Residue Replacements in a Minibinder for the IS5376 Putative ATP-Binding Protein

The target is the insertion sequence IS5376 putative ATP-binding protein from Bacillales, and the chain shown may be one domain of it.

Target sequence: MKERIHEYCHRLHLPVMAERWSAMAEYASTHNISYSEFLFRLLEAEIVEKQARSIQTLIKLSKLPYRKTIDTFDFTAQPSVDERRIRELLTLSFIDRKENILFLGPPGIGKTHLAISIGMEAIARGYKTYFITAHDLVNQLRRADQEGKLEKKLRVFVKPTVLIIDEMGYLKLDPNSAHYLFQVIARRYEHAPIILTSNKSFGEWGEIVGDSVLATAMLDRLLHHSIIFNLKGESYRLREKRLQEEKQKDQ

The binder is a minibinder of 86 residues.

Starting binder sequence: MKYPAEEVFRFLYEEMKKKKKIDKEESAKAQLKFADDIVDFIDKNGSKELSAKDIEDLYKDLLKKNKNLSKDVKKAFEKAAKHFDR

Folding the sequences together gives this model.
Amino acid sequence: MKERIHEYCHRLHLPVMAERWSAMAEYASTHNISYSEFLFRLLEAEIVEKQARSIQTLIKLSKLPYRKTIDTFDFTAQPSVDERRIRELLTLSFIDRKENILFLGPPGIGKTHLAISIGMEAIARGYKTYFITAHDLVNQLRRADQEGKLEKKLRVFVKPTVLIIDEMGYLKLDPNSAHYLFQVIARRYEHAPIILTSNKSFGEWGEIVGDSVLATAMLDRLLHHSIIFNLKGESYRLREKRLQEEKQKDQ
Amino acid sequence: MKYPAEEVFRFLYEEMKKKKKIDKEESAKAQLKFADDIVDFIDKNGSKELSAKDIEDLYKDLLKKNKNLSKDVKKAFEKAAKHFDR
């Protein structure tokens, strides 16, 4: 019987149960655990492990540059950020509503941290998430087009449930290639959300894109169903330097 | 009655988009700047919800910045104030 249980667990792709069922059966016998509780504990152990492996796969495929969660975000350092509104985003209701999220503001104030935190929450719930900078997105699509593989590459940015486009405006886009970003935005429009971070105001997007008409077409789609956060304040680097100087003066 | 600032922003943005008919490049630049002006006003208010009076104050703020606002801008704000006064 033991050999058949082990074999059937592997055929059904239940490796945790195959490993643990014998020890759990002994535990159940000595602790008077019901048959239902025994089965439940084995199934729960298997589900937990499968979920953990699935989440790790989604993290790897997401190309997130680091793993930040909302718990490590210091809302007291960024009072311009409404914590209640951010926690509403963490319910992931914006996914069902197909609402884009835009984080605007100067560099170094937590825009990317917030975007990644929402992406990590989406992954924890089993949603496919992908992270890329605006500049790299355009470059990858340009290279793919030159190789005759544009449609295949577009699917990389269109299929994820959540797409994070970071650093819009940090570098000017090549004007001849900026339309690739528009193609991604247009294909995701009303189908799947974009989380976007930018250090530039909308008035500056014409210069970033090299075409004010194209920039407006992008914004028409991005803003139609959107939640906008305009972050303000001192950068973390400058804040830490000031606090260090205050600490030295007190000594 | 008050409404989410995002709904007011979308309404005003869409109404202004309807008004550009003459020069595509200049209209696009104006639309991008209009979007910035609304975001700046909402931030200055500190409110996450806006009333019809707040929409009127937004118009007055824009008029202060540019005393030659078009009749189309005025009509867009009148429509917004009526729409969000319900």

The structures and outcomes described here are all computed predictions; none was measured in an experiment.

The first design combined two replacements on the binder's second helix, leucine in place of Gln31 and serine in place of Asp43. Together they were predicted to stabilize the complex, and both were carried forward. Gln31 had made only slight contact with the target's Thr216, and Leu31 did no more. Asp43 had hydrogen-bonded to the target's Asn230 and rested against Asn230 and Lys232. Ser43 lost the contact with Lys232 but kept a hydrogen bond to Asn230 and added one to that residue's backbone. A small, uncharged polar side chain probably suits Asn230, but since the two replacements were made together, neither can be credited alone.

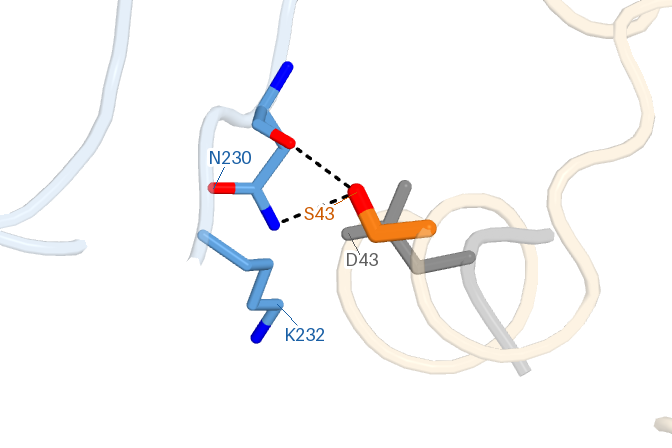
Close-up of serine in place of Asp43, with the old side chain in gray, the new one in orange and the target's Asn230 and Lys232 in blue. Here and below, any dashes link polar atoms that lie close in one sampled model; the text follows the consensus of the predictions, so the two can differ.

On the same helix, another design placed methionine in place of Glu25. It was predicted to destabilize the complex, so the best design so far stood unchanged. Glu25 had hydrogen-bonded to the target's Ser212, through both its side chain and its backbone, although it also sat near the like-charged Asp211. Met25 made only light contact with Ser212 and Val213. Methionine removes the repulsion from Asp211, but it cannot replace the side chain's hydrogen bonds, and that loss probably mattered more.

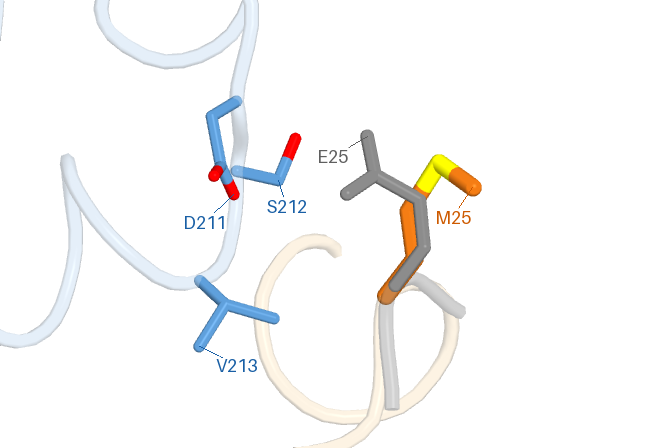
Close-up of methionine in place of Glu25, with the target's Asp211, Ser212 and Val213.

Valine in place of Ile22, in the loop between the binder's first two helices, was predicted to leave the stability of the complex about the same, and it was not carried forward. Ile22 had lightly touched the target's Val213, Thr216 and Asp220; Val22 kept the first two of these contacts and lost the third. The two side chains are both greasy and differ little in size, and neither had much hold on the target, which probably explains the small effect.

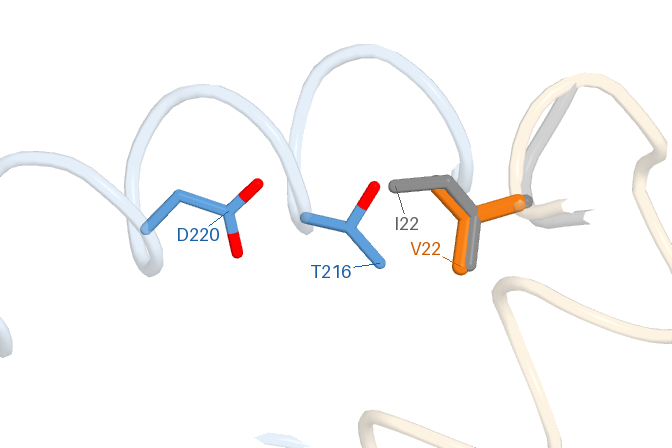
Close-up of valine in place of Ile22, with the target's Thr216 and Asp220.

Position 43 was then varied again, with asparagine in place of Ser43. This replacement was predicted to destabilize the complex, and serine was retained. Asn43 lay against the target's Asn230 and Lys232, and its backbone formed a hydrogen bond with Lys232, but the side chain's hydrogen bonds to Asn230 were gone. Asparagine is also polar and uncharged, so polarity alone does not seem to be enough here; its larger size may fit less well than serine beside Asn230.

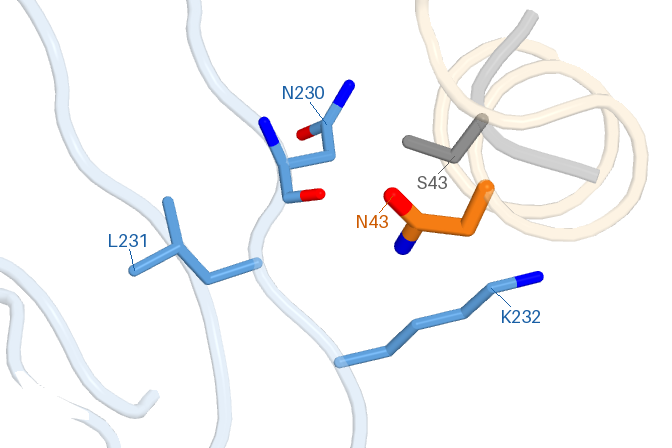
Close-up of asparagine in place of Ser43, with the target's Asn230, Leu231 and Lys232.

A further design changed the loop position once more, this time with lysine in place of Ile22. The predicted stability of the complex hardly moved, and the best design so far was kept. The slight contacts of Ile22 with Val213, Thr216 and Asp220 disappeared, and Lys22 had no lasting contact with the target. Elsewhere, Leu31 settled against Thr216, while Glu25 lost its hydrogen bond to the backbone of Ser212. Since valine and lysine, two very different side chains, both had little effect, this position probably lies at the margin of the interface.

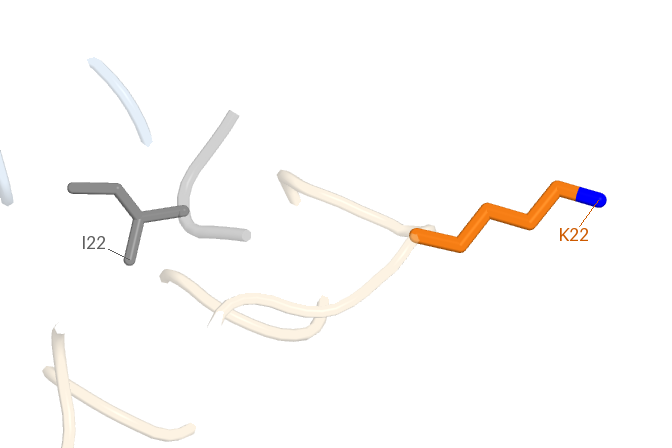
Close-up of lysine in place of Ile22, with the old binder laid onto the new pose; no target residue is close enough to be drawn.

On the first helix, serine in place of Arg10 was predicted to destabilize the complex and was set aside. Arg10 had lain against the target's His224 and hydrogen-bonded to its backbone. Ser10 only grazed Leu223 and His224. Farther away, Ala35 lost its contact with the target's Phe202, and Lys48 lost a salt bridge with Asp82. The likeliest reason is reach: serine is too short to replace the long, polar arginine at His224.

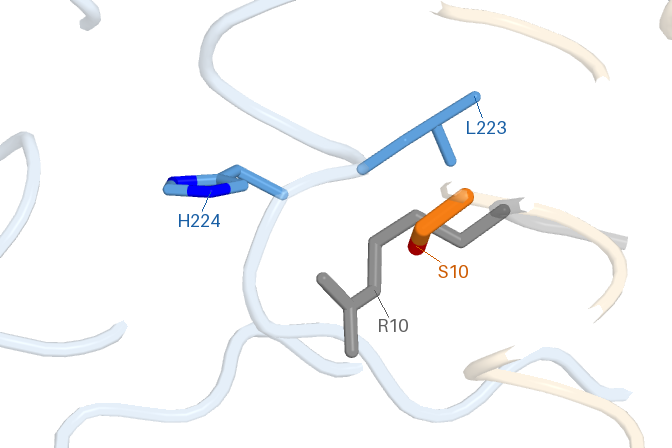
Close-up of serine in place of Arg10, with the target's Leu223 and His224.

Arginine in place of Lys29, on the second helix, was predicted to make little difference to the stability of the complex, so lysine remained. Both side chains made only a passing contact with the target's Ser212. They are also alike in being long and positively charged, so a small effect is unsurprising.

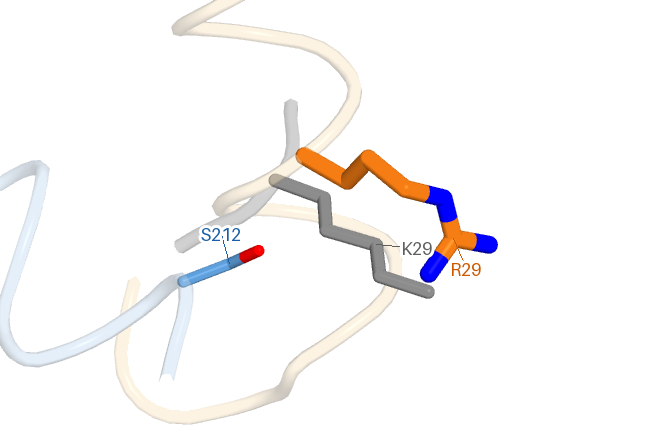
Close-up of arginine in place of Lys29, with the target's Ser212.

Another design carried two replacements on the second helix, phenylalanine in place of Asp36 and leucine in place of Val39. The pair was predicted to destabilize the complex by a wide margin, and neither was kept. Asp36 had hydrogen-bonded to the target's Ser201 and to the backbone of Phe202 and Gly203, while Val39 had rested against Phe202 and Asn230. The model could not place the altered binder with confidence, so its new contacts cannot be interpreted. Phenylalanine cannot make the hydrogen bonds of an aspartate side chain, which may be part of the reason, but this design does not separate the two changes.

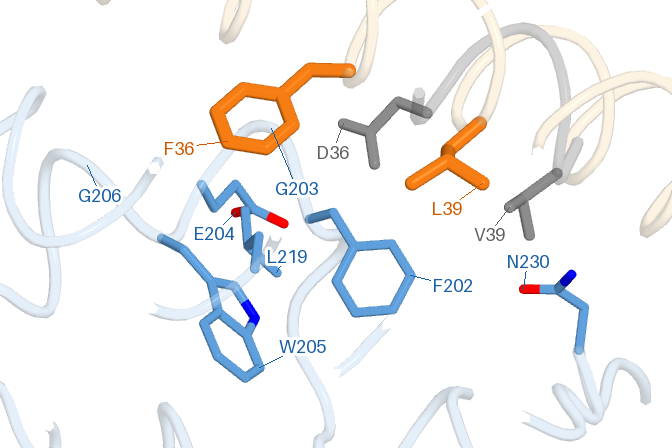
Close-up of phenylalanine in place of Asp36 and leucine in place of Val39, with target residues including Phe202, Gly203 and Asn230.

Glycine in place of Glu6, near the start of the first helix, was predicted to stabilize the complex strongly, and it joined the best design so far. On paper the replacement gave up a good deal. Glu6 had formed a salt bridge with the target's Arg85, touched Ile227 and hydrogen-bonded to the backbone of Ile228, whereas Gly6 only brushed Leu223 and His224. Its neighbors changed partners: Phe9 left Ile228 for Leu219 and Asp220, Arg10 gained a hydrogen bond to Tyr189, and Tyr13 lost its contact with Leu219 and its hydrogen bond to Asp220. With no side chain at position 6, the helix may settle in a way that serves Phe9 and Arg10 better, though the contacts do not prove this.

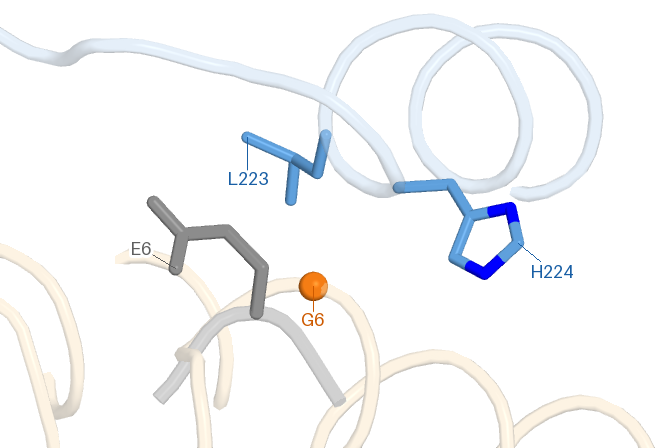
Close-up of glycine in place of Glu6, with the old binder laid onto the new pose and the target's Leu223 and His224.

The design that followed joined lysine in place of Phe9, on the first helix, with glutamine in place of Asp36, on the second. It was predicted to destabilize the complex severely, and both residues were restored. Phe9 had lain against the target's Leu219, Asp220 and Leu223; Lys9 kept only Leu223. Gln36 still touched Ser201 and Phe202 and hydrogen-bonded to the backbone of Phe202, but the hydrogen bonds to Ser201 and to the backbone of Gly203 were lost. Either change could plausibly do harm, one by putting a charge where an aromatic ring had been, the other by removing a charge, and this pair cannot apportion the blame.

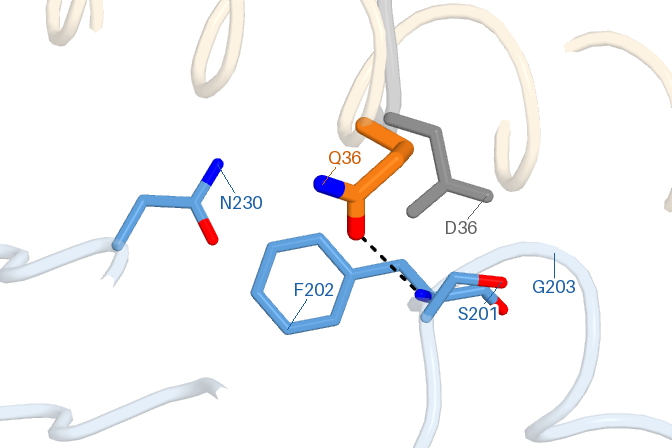
Close-up of glutamine in place of Asp36, with the target's Ser201, Phe202, Gly203 and Asn230.

Position 6 was revisited with histidine in place of Gly6. The complex was predicted to be greatly destabilized, and glycine stayed. His6 had only a faint contact with the target's Ser226. Around it, Phe9 lost Leu219 and Asp220, and Arg10 lost its hydrogen bond to Tyr189. Tyr13 gained a hydrogen bond to Asp220, and Lys17 gained a salt bridge with the same residue, but these did not make up for the losses. The result agrees with the idea that a bulky side chain here disturbs the placement of its neighbors.

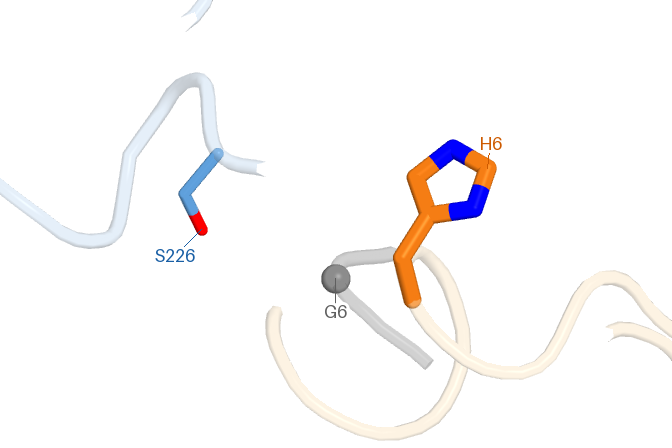
Close-up of histidine in place of Gly6, with the old binder laid onto the new pose and the target's Ser226.

Serine in place of Asp36, tested by itself, was also predicted to destabilize the complex to a large degree, so aspartate remained. Ser36 kept contact with the target's Phe202 but lost the hydrogen bonds to Ser201 and to the backbone of Phe202 and Gly203. On the first helix, Phe9 again lost Leu219 and Asp220, and Arg10 lost Tyr189. Serine is polar but shorter than aspartate and uncharged, and one or both of these differences probably explain the lost hydrogen bonds.

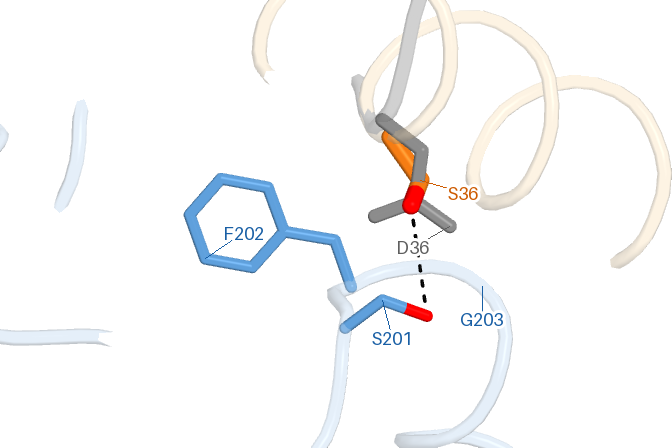
Close-up of serine in place of Asp36, with the target's Ser201, Phe202 and Gly203.

One turn of the helix away, glutamine in place of Ala35 was predicted to leave the complex about as stable as before, and alanine was retained. Ala35 had sat against the target's Phe202. Gln35 kept that contact and added one with Leu223, yet without a clear benefit. A polar side chain may gain little from touching greasy neighbors.

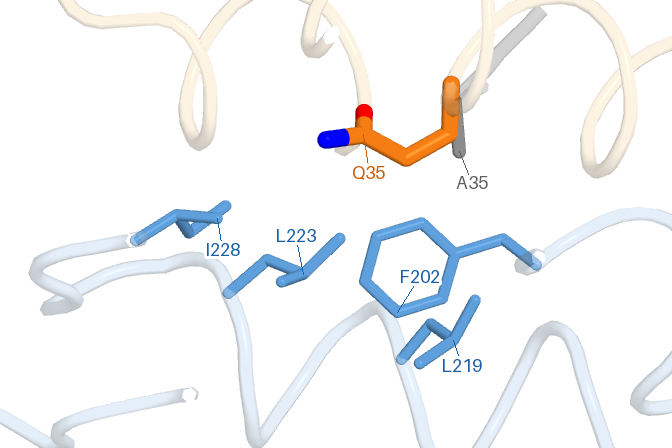
Close-up of glutamine in place of Ala35, with the target's Phe202, Leu219, Leu223 and Ile228.

Asparagine in place of Asp40, also on the second helix, was predicted to stabilize the complex and was carried forward. Asp40 had hydrogen-bonded to the target's Asn230, and Asn40 did the same. The listed contacts therefore do not explain the gain. The replacement does remove a negative charge while keeping the side chain nearly the same size, and that may be what helped.

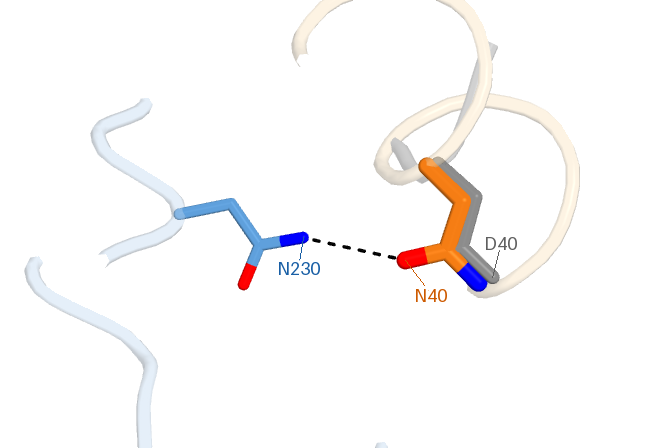
Close-up of asparagine in place of Asp40, with the target's Asn230.

Tyrosine in place of Phe9, on the first helix, was predicted to bring no clear change in stability, and phenylalanine was kept. Tyr9 held all the contacts of Phe9, with the target's Leu219, Asp220 and Leu223, and added a hydrogen bond to the backbone of Thr216. The aromatic ring common to both residues probably does most of the work, with the extra hydrogen bond adding little.

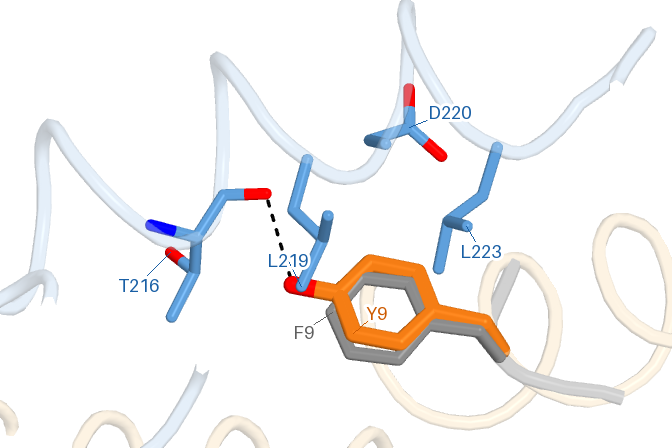
Close-up of tyrosine in place of Phe9, with the target's Thr216, Leu219, Asp220 and Leu223.

The best design overall was therefore the one completed by asparagine at position 40. It differs from the starting binder by glycine in place of Glu6, leucine in place of Gln31, asparagine in place of Asp40 and serine in place of Asp43, and its complex is predicted to be far more stable than the original.

Best binder sequence: MKYPAGEVFRFLYEEMKKKKKIDKEESAKALLKFADDIVNFISKNGSKELSAKDIEDLYKDLLKKNKNLSKDVKKAFEKAAKHFDR

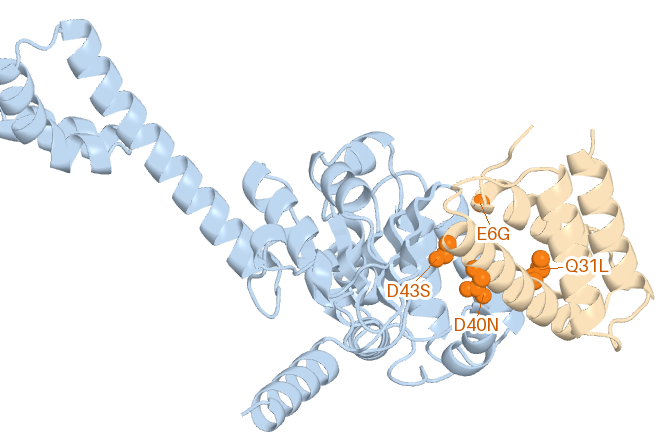
The whole complex of the best design, with the target in pale blue, the binder in pale orange and the side chains that differ from the start as orange spheres.

For this target, the predictions favor a binder that presses two helices against the surface around Phe202, Ser212, Leu219 to His224 and Asn230. On the second helix, position 36 calls for aspartate, which hydrogen-bonds to Ser201 and to the backbone of Phe202 and Gly203; serine alone was costly there, and the designs with glutamine or phenylalanine also fared badly, though each carried a second change. Position 25 favors glutamate over methionine, for its hydrogen bonds to Ser212. Facing Asn230, small or medium uncharged polar residues look best: asparagine at position 40, and serine rather than asparagine at position 43, though serine's advantage over the original aspartate was seen only alongside leucine at position 31.

On the first helix, position 9 wants an aromatic residue against Leu219, Asp220 and Leu223, and phenylalanine and tyrosine serve about equally; lysine looks unsuitable, although it was tried only together with a change at position 36. Position 10 favors a long arginine over serine, to reach His224. Position 6 is best left as glycine, since both glutamate and histidine were predicted to be much worse, even though glutamate formed a salt bridge. Positions 22, 29 and 35 tolerated the replacements tried, so they offer room for change but little promise of gain. The main things to avoid are losing the aspartate at position 36, adding bulk at position 6, and judging a replacement only by the number of contacts it makes.